# Designing a minibinder against a DUF427 protein

A phenylalanine sits in a loop of our target, a DUF427 domain-containing protein from Stappiaceae, near hydrophobic strand residues and scattered charges. Every structure and binding outcome here comes from computation, not experiment.

Target: MTATALQAFNDAIRNPGNPDHLMVIKDVPRRIRIYHGATLIADSTSALRVLEIGKSFYDPVFYLPEADLKTGLVPVDRSTHCPIKGDASYVAVDGTEIGWVYRTPIPMADRLTAHYAFWPAKVRVVEGE

Starting binder: MSKYEKAFKENKEEVKSSFNLSDEEWKEFQLEVVDSFLEKGKIEKLSDEFMEFLAKKSGLSEEEVFSKVKEVVEIIAKLIKEQ

Here is the predicted structure of the unmutated complex.
């Protein structure tokens, strides 16, 4: 008897090549603002938060929709692949790479389409009003 | 090492033993705890379904499960904030 009774586990998205690697995408019911220095990068009431288990429990990550960006971000010539999300493109402000975006995620991660995440060392996150 | 990785690694065996959890059930525990913690800043109660599940796995009363979950979550939250 290994069936789970938990909603979060039943809604988990699993890496098809490694079922021990999974994520859950949660709606964030609060306003999220992202700053780089004094510059407001994004301001969203539609943020997502990804909870992800790979080899360990990873720090949760906010993903903000492109429509809520408040400053122009410059593409960086860098791409990486995540087997549970797809190919990430990276973005910069003032010559500093600050985050990434999934423009064409794999189908099961399609909620992350055109959503931006940011390096914790590069931004300040403000939750709430 | 992520803050969450460190906190959960340090508490994994105690929690798994206390609630007789498999590795998959340990993943469920982590997801439930983090979701509740992020929503409230501390945990007052997990979902009724999760609490009933933990009670069944451990043989503890729901009151005993609640007390132990609260204690564990406070330890984990402290470790996360310290990093």
């Amino acid at each position: 008897m290994t069936a789970t009774a938990l909603q979060a586990f039943n809604d988990a998205i699993r890496n098809p090549g490694n079922p021990d690697h999974l994520m859950v995408i949660k709606d964030v019911p609060r306003r999220i603002r992202i700053y780089h220095g004094a510059t407001l990068i994004a301001d969203s009431t539609s943020a997502l938060r990804v909870l992800e288990i790979g080899k360990s429990f990873y720090d949760p990550v906010f993903y903000l929709p492109e429509a809520d960006l408040k400053t122009g971000l410059v593409p960086v010539d860098r791409s990486t692949h995540c087997p549970i999300k797809g190919d990430a493109s990276y973005v910069a402000v003032d010559g500093t790479e600050i985050g990434w975006v999934y423009r064409t995620p794999i189908p099961m991660a399609d909620r992350l389409t055109a959503h931006y995440a940011f390096w914790p060392a590069k931004v300040r996150v403000v939750e709430g009003e | 090492m992520s803050k969450y990785e460190k906190a959960f690694k340090e508490n994994k065996e105690e929690v798994k033993s206390s609630f007789n959890l498999s590795d998959e059930e340990w993943k469920e525990f982590q997801l439930e705890v983090v979701d509740s913690f992020l929503e409230k800043g501390k945990i007052e109660k997990l979902s009724d379904e999760f609490m009933e599940f933990l009670a069944k796995k451990s043989g503890l009363s729901e009151e005993e499960v609640f007390s132990k979950v609260k204690e564990v979550v406070e330890i984990i939250a402290k470790l996360i904030k310290e990093q």

Each step makes substitutions in the reference, the best binder so far.

## Step 1

Problem: If Y4N/K27L is the only difference from the reference, does binding stay the same?

Solution: No, predicted binding falls sharply, and no reliable complex emerges. Binder Tyr4 rests against target Phe57, Asp59 and Pro60, while binder Lys27 pairs with target Asp20. Losing either the ring or the charge could be responsible.

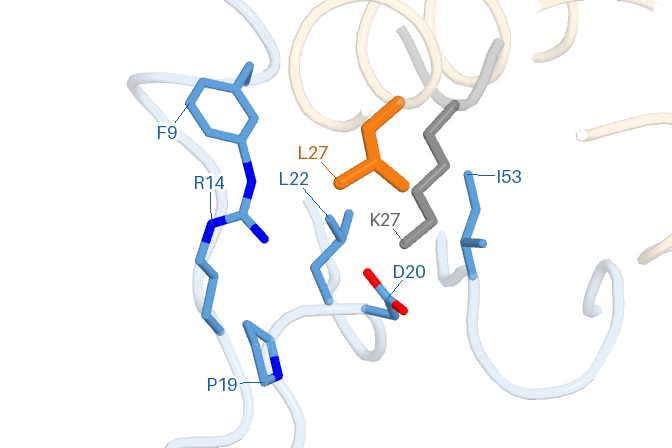
K27L near target Asp20 and Ile53, with the old side chain gray, the new orange and target residues blue. Each close-up shows one of several predicted models, with close polar atoms joined by dashes; the text follows the consensus of the predictions, so the two can differ.

## Step 2

Problem: Is E28Q/D35K expected to keep, gain or lose binding?

Solution: It likely loses binding. On binder helix 2, Gln28 keeps target Phe9 but leaves Leu6. Reversing the charge at 35 trades a salt bridge with target Lys26 for one with Asp11, and binder Glu39 loses its bridge to target Arg30.

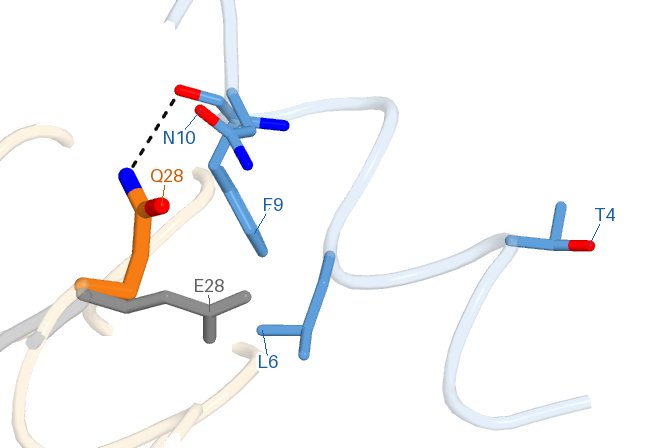
E28Q beside target Leu6 and Phe9.

## Step 3

Problem: Would you expect E5K/Q30K/D35L to destabilise the complex?

Solution: Yes, severely: the prediction offers no dependable pose. In the reference, binder Glu5 hydrogen-bonds to target Ser56, and binder Gln30 touches target Phe57. Leucine at 35 cannot replace the salt bridge to target Lys26.

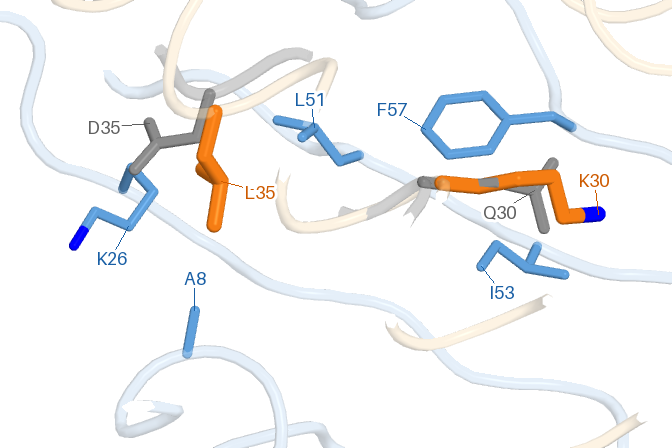
D35L and Q30K near target Lys26 and Phe57.

## Step 4

Problem: With K27R/E28K/Q30D/E32P, does binding stay the same?

Solution: No, predicted binding collapses, leaving the placement uncertain. Proline may disrupt binder helix 2, but the other substitutions also alter residues touching target Asp20, Phe9 and Phe57.

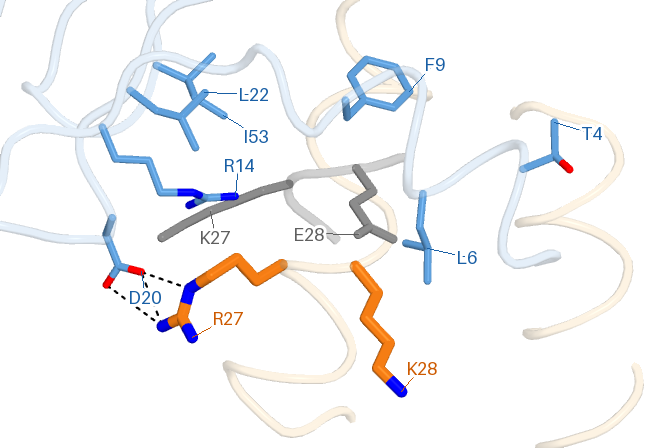
K27R and E28K near target Phe9, Arg14 and Asp20.

## Step 5

Problem: Does E5Q/E24M/E28D/L38I keep, gain or lose binding?

Solution: A loss is predicted. Binder Gln5 lacks the hydrogen bond to target Ser56, Met24 trades a salt bridge with target Arg14 for contact with Pro19, and the shorter Asp28 only grazes target Leu6 and Phe9. Binder Ile38 preserves the contacts with target Arg49 and Pro60.

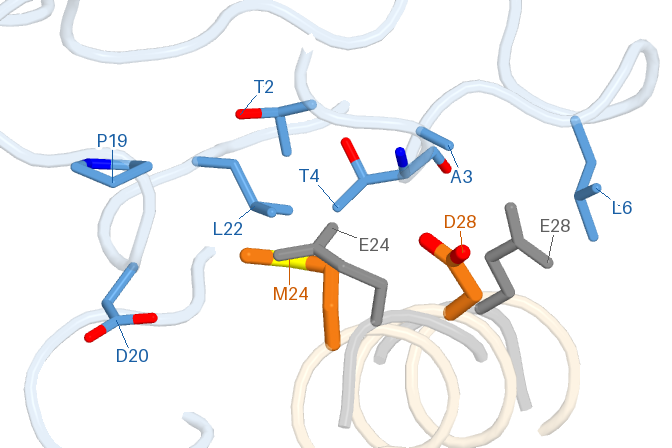
E28D and E24M near target Leu6, Pro19 and Asp20.

## Step 6

Problem: Should K3R/E32D destabilise the complex?

Solution: Yes, it is likely destabilised. Binder Arg3 skims target Asp59 as lysine does, and Asp32 withdraws from a faint contact with target Leu6 and Ala8. Such small changes hardly explain the result.

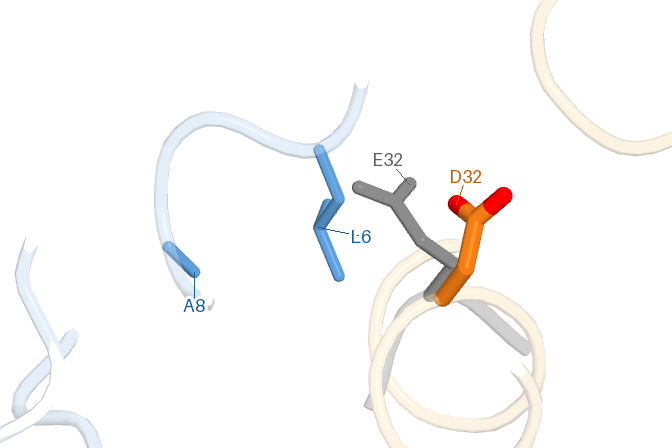
E32D near target Leu6 and Ala8.

## Step 7

Problem: If we make Y4N/E5I/D35E/E39D, is binding unchanged?

Solution: No, predicted binding drops steeply, without a trustworthy pose. The binder again loses its Tyr4 ring, along with the side chain bonding to target Ser56. The acids facing target Lys26 and Arg30 keep their charge but change reach.

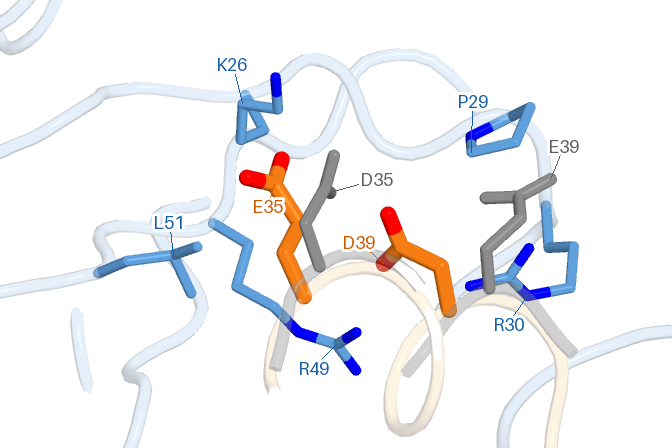
E39D and D35E, overlaid on the reference pose, near target Lys26 and Arg30.

## Step 8

Problem: What should K3L/F8Y/E24K/D35G do to binding?

Solution: A large loss is predicted, with no settled binding mode. Binder Lys24 would face target Arg14, a like charge, and Gly35 cannot pair with target Lys26. Binder residue 8 also adds a hydroxyl to a ring that touches target Phe57.

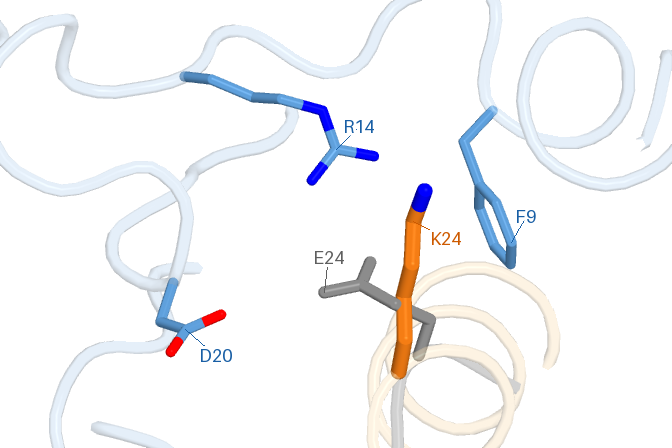
E24K near target Arg14 and Asp20.

## Step 9

Problem: Would you expect E5A/E32R/K56E to destabilise the complex?

Solution: No, it is likely stabilised, and this becomes the reference. Binder Ala5 exchanges the hydrogen bond to target Ser56 for a backbone-to-backbone one with Phe57; perhaps a small side chain lets helix 1 approach. Binder Arg32 and Glu56 only brush the target's N-terminal region, though either may contribute.

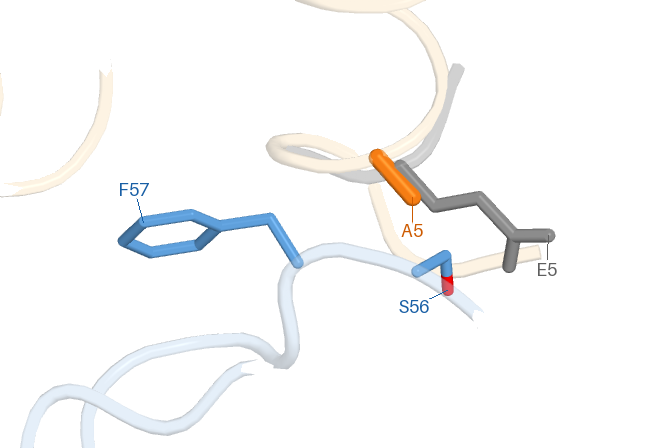
E5A beside target Ser56 and Phe57.

## Step 10

Problem: With L31I/E39M/F53L, does binding stay the same?

Solution: Yes, predicted binding is about equal, so the reference stands. Binder Ile31 adds target Phe9 and Leu51 to its hydrophobic neighbours, and Met39 stays against target Pro29, but binder residue 53 loses target Leu6. Gains and losses may cancel.

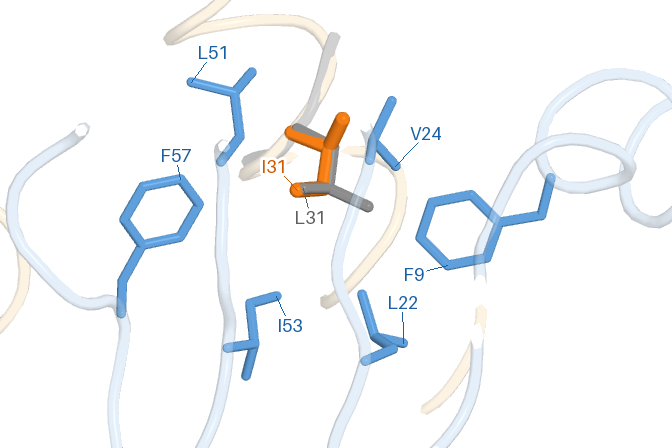
L31I among target Phe9, Val24, Leu51, Ile53 and Phe57.

## Step 11

Problem: Is F8G/Q30S/K57S expected to keep, gain or lose binding?

Solution: It likely loses a great deal, and no credible pose appears. Binder Phe8 and Gln30 both flank target Phe57 in the starting design, so shrinking them may uncover that ring. Binder Lys57 only skims target Met1.

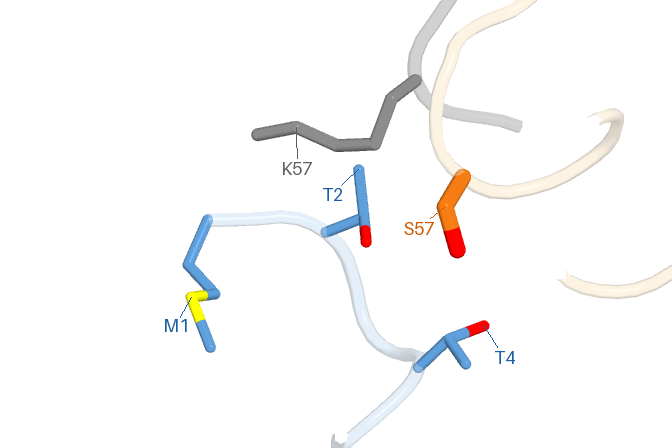
K57S, overlaid on the reference pose, near target Met1, Thr2 and Thr4.

## Step 12

Problem: Should E25F/L31F destabilise the complex?

Solution: Yes, it is likely destabilised. Yet binder Phe25 gains target Leu6, and Phe31 reaches the same target residues as isoleucine in step 10. The contacts do not explain the loss; a rigid ring may simply fit less well.

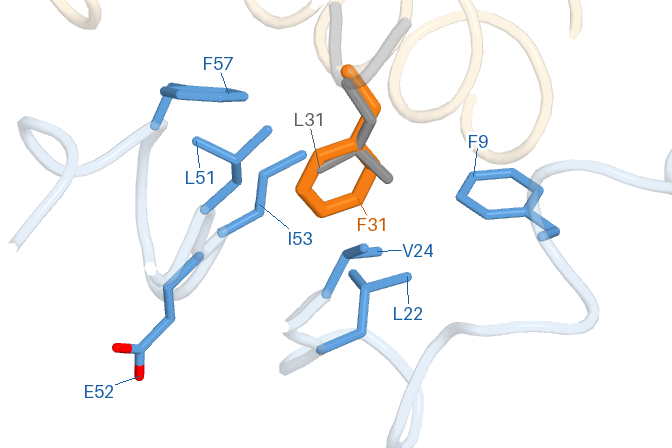
L31F among target Leu22, Val24, Leu51, Ile53 and Phe57.

## Step 13

Problem: If we make S2T/E24T/E28L/A77S, is binding unchanged?

Solution: No, predicted binding increases, giving a new reference. Binder Leu28 meets target Met1, Phe9 and Leu22, greasy company that plausibly suits it better than glutamate. Binder Thr24 gives up target Arg14 but replaces repulsion from Asp20 with a hydrogen bond. Binder Thr2 adds target Tyr58, while Ser77 makes no lasting contact. The credit cannot be divided.

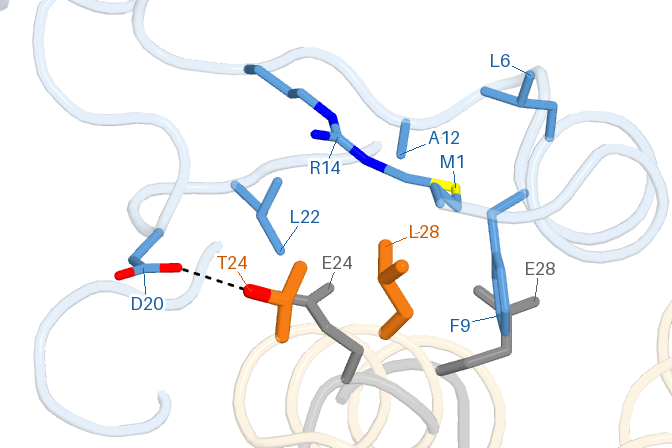
E28L and E24T near target Phe9, Asp20 and Leu22.

## Step 14

Problem: Does L31A/L38A keep, gain or lose binding?

Solution: A large loss is predicted. Binder Leu31 lies against target Leu51, Ile53 and Phe57, whereas alanine scarcely reaches the patch. Binder Ala38 keeps target Arg49 but loses Pro60. New polar contacts apparently cannot repay the missing hydrophobic bulk.

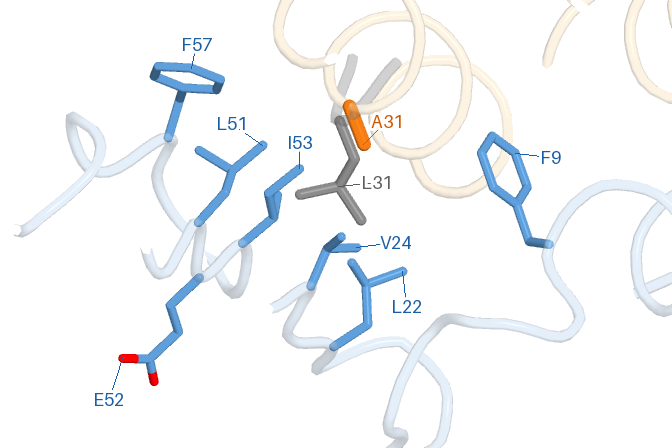
L31A near target Leu51, Ile53 and Phe57.

## Step 15

Problem: Would you expect L31I/K40G to destabilise the complex?

Solution: No, it is likely stabilised, and we carry it forward. Binder Ile31 keeps target Leu51, Ile53 and Phe57 and trades Glu52 for Val24, perhaps a snugger fit. Since L31I also appears in the neutral step 10, the background may matter, as may Gly40, in a binder loop without lasting target contact.

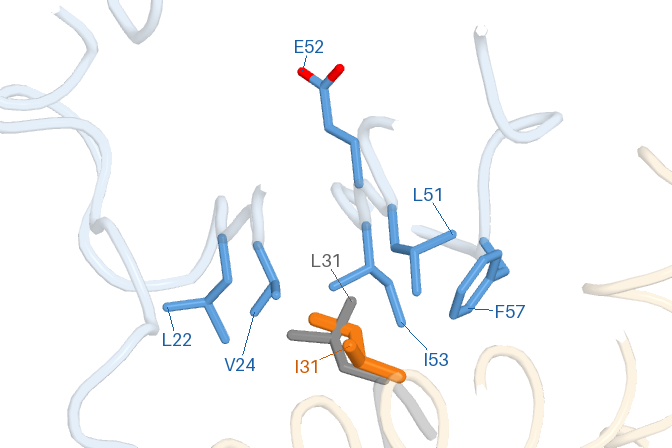
L31I among target Val24, Leu51, Ile53 and Phe57.

## Step 16

Problem: With F66Y/I75F, does binding stay the same?

Solution: Yes, predicted binding holds about level, and the reference stays. Both positions lie on binder helix 4, and neither engages the target before or after.

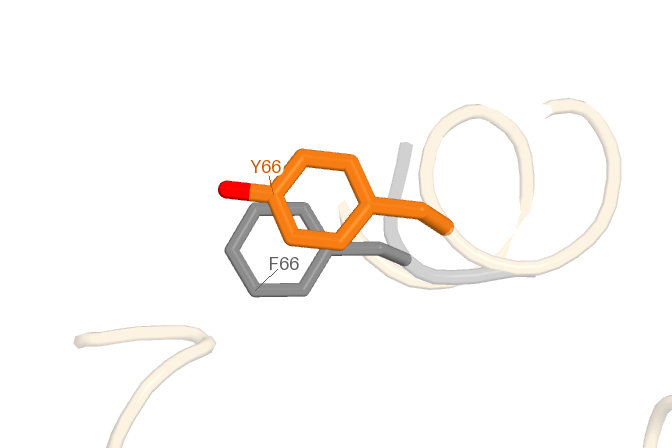
F66Y, with no target residue close enough to draw.

## What the predictions favor

The best design, from step 15, carries S2T/E5A/E24T/E28L/L31I/E32R/K40G/K56E/A77S. Its modelled interface is confident, and its predicted binding far exceeds that of the starting binder.

Final binder: MTKYAKAFKENKEEVKSSFNLSDTEWKLFQIRVVDSFLEGGKIEKLSDEFMEFLAEKSGLSEEEVFSKVKEVVEIISKLIKEQ

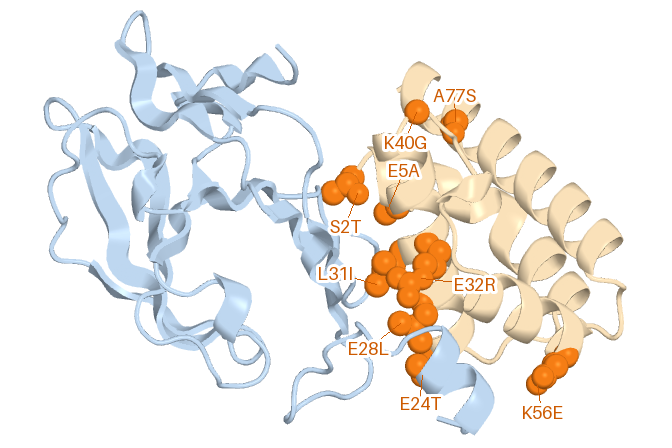
The final complex, with the target pale blue, the binder pale orange and substituted side chains as orange spheres.

The predictions favor enclosing target Phe57 with binder Tyr4, a small Ala5, Gln30, Ile31 and Val34, while Thr2 hydrogen-bonds to its backbone. They favor medium aliphatic side chains on binder helix 2: Leu28 against target Phe9 and Leu22, Ile31 against Val24, Leu51 and Ile53, and Leu38 against Arg49 and Pro60. Binder Phe50 and Phe53 also cover target Phe9.

Around this core, they favor complementary charges: binder Arg32 with target Asp11, Asp35 with Lys26, and Glu39 with Arg30. Binder Lys27 bonds to the backbone of target Asp20 and Gly54.

Every substitution is tested in company, so the warnings are inferences. The predictions argue against removing the binder's rings at 4 and 8, replacing Gln30 or Asp35, placing proline in helix 2, and putting a side chain as small as alanine or as large as phenylalanine at 31.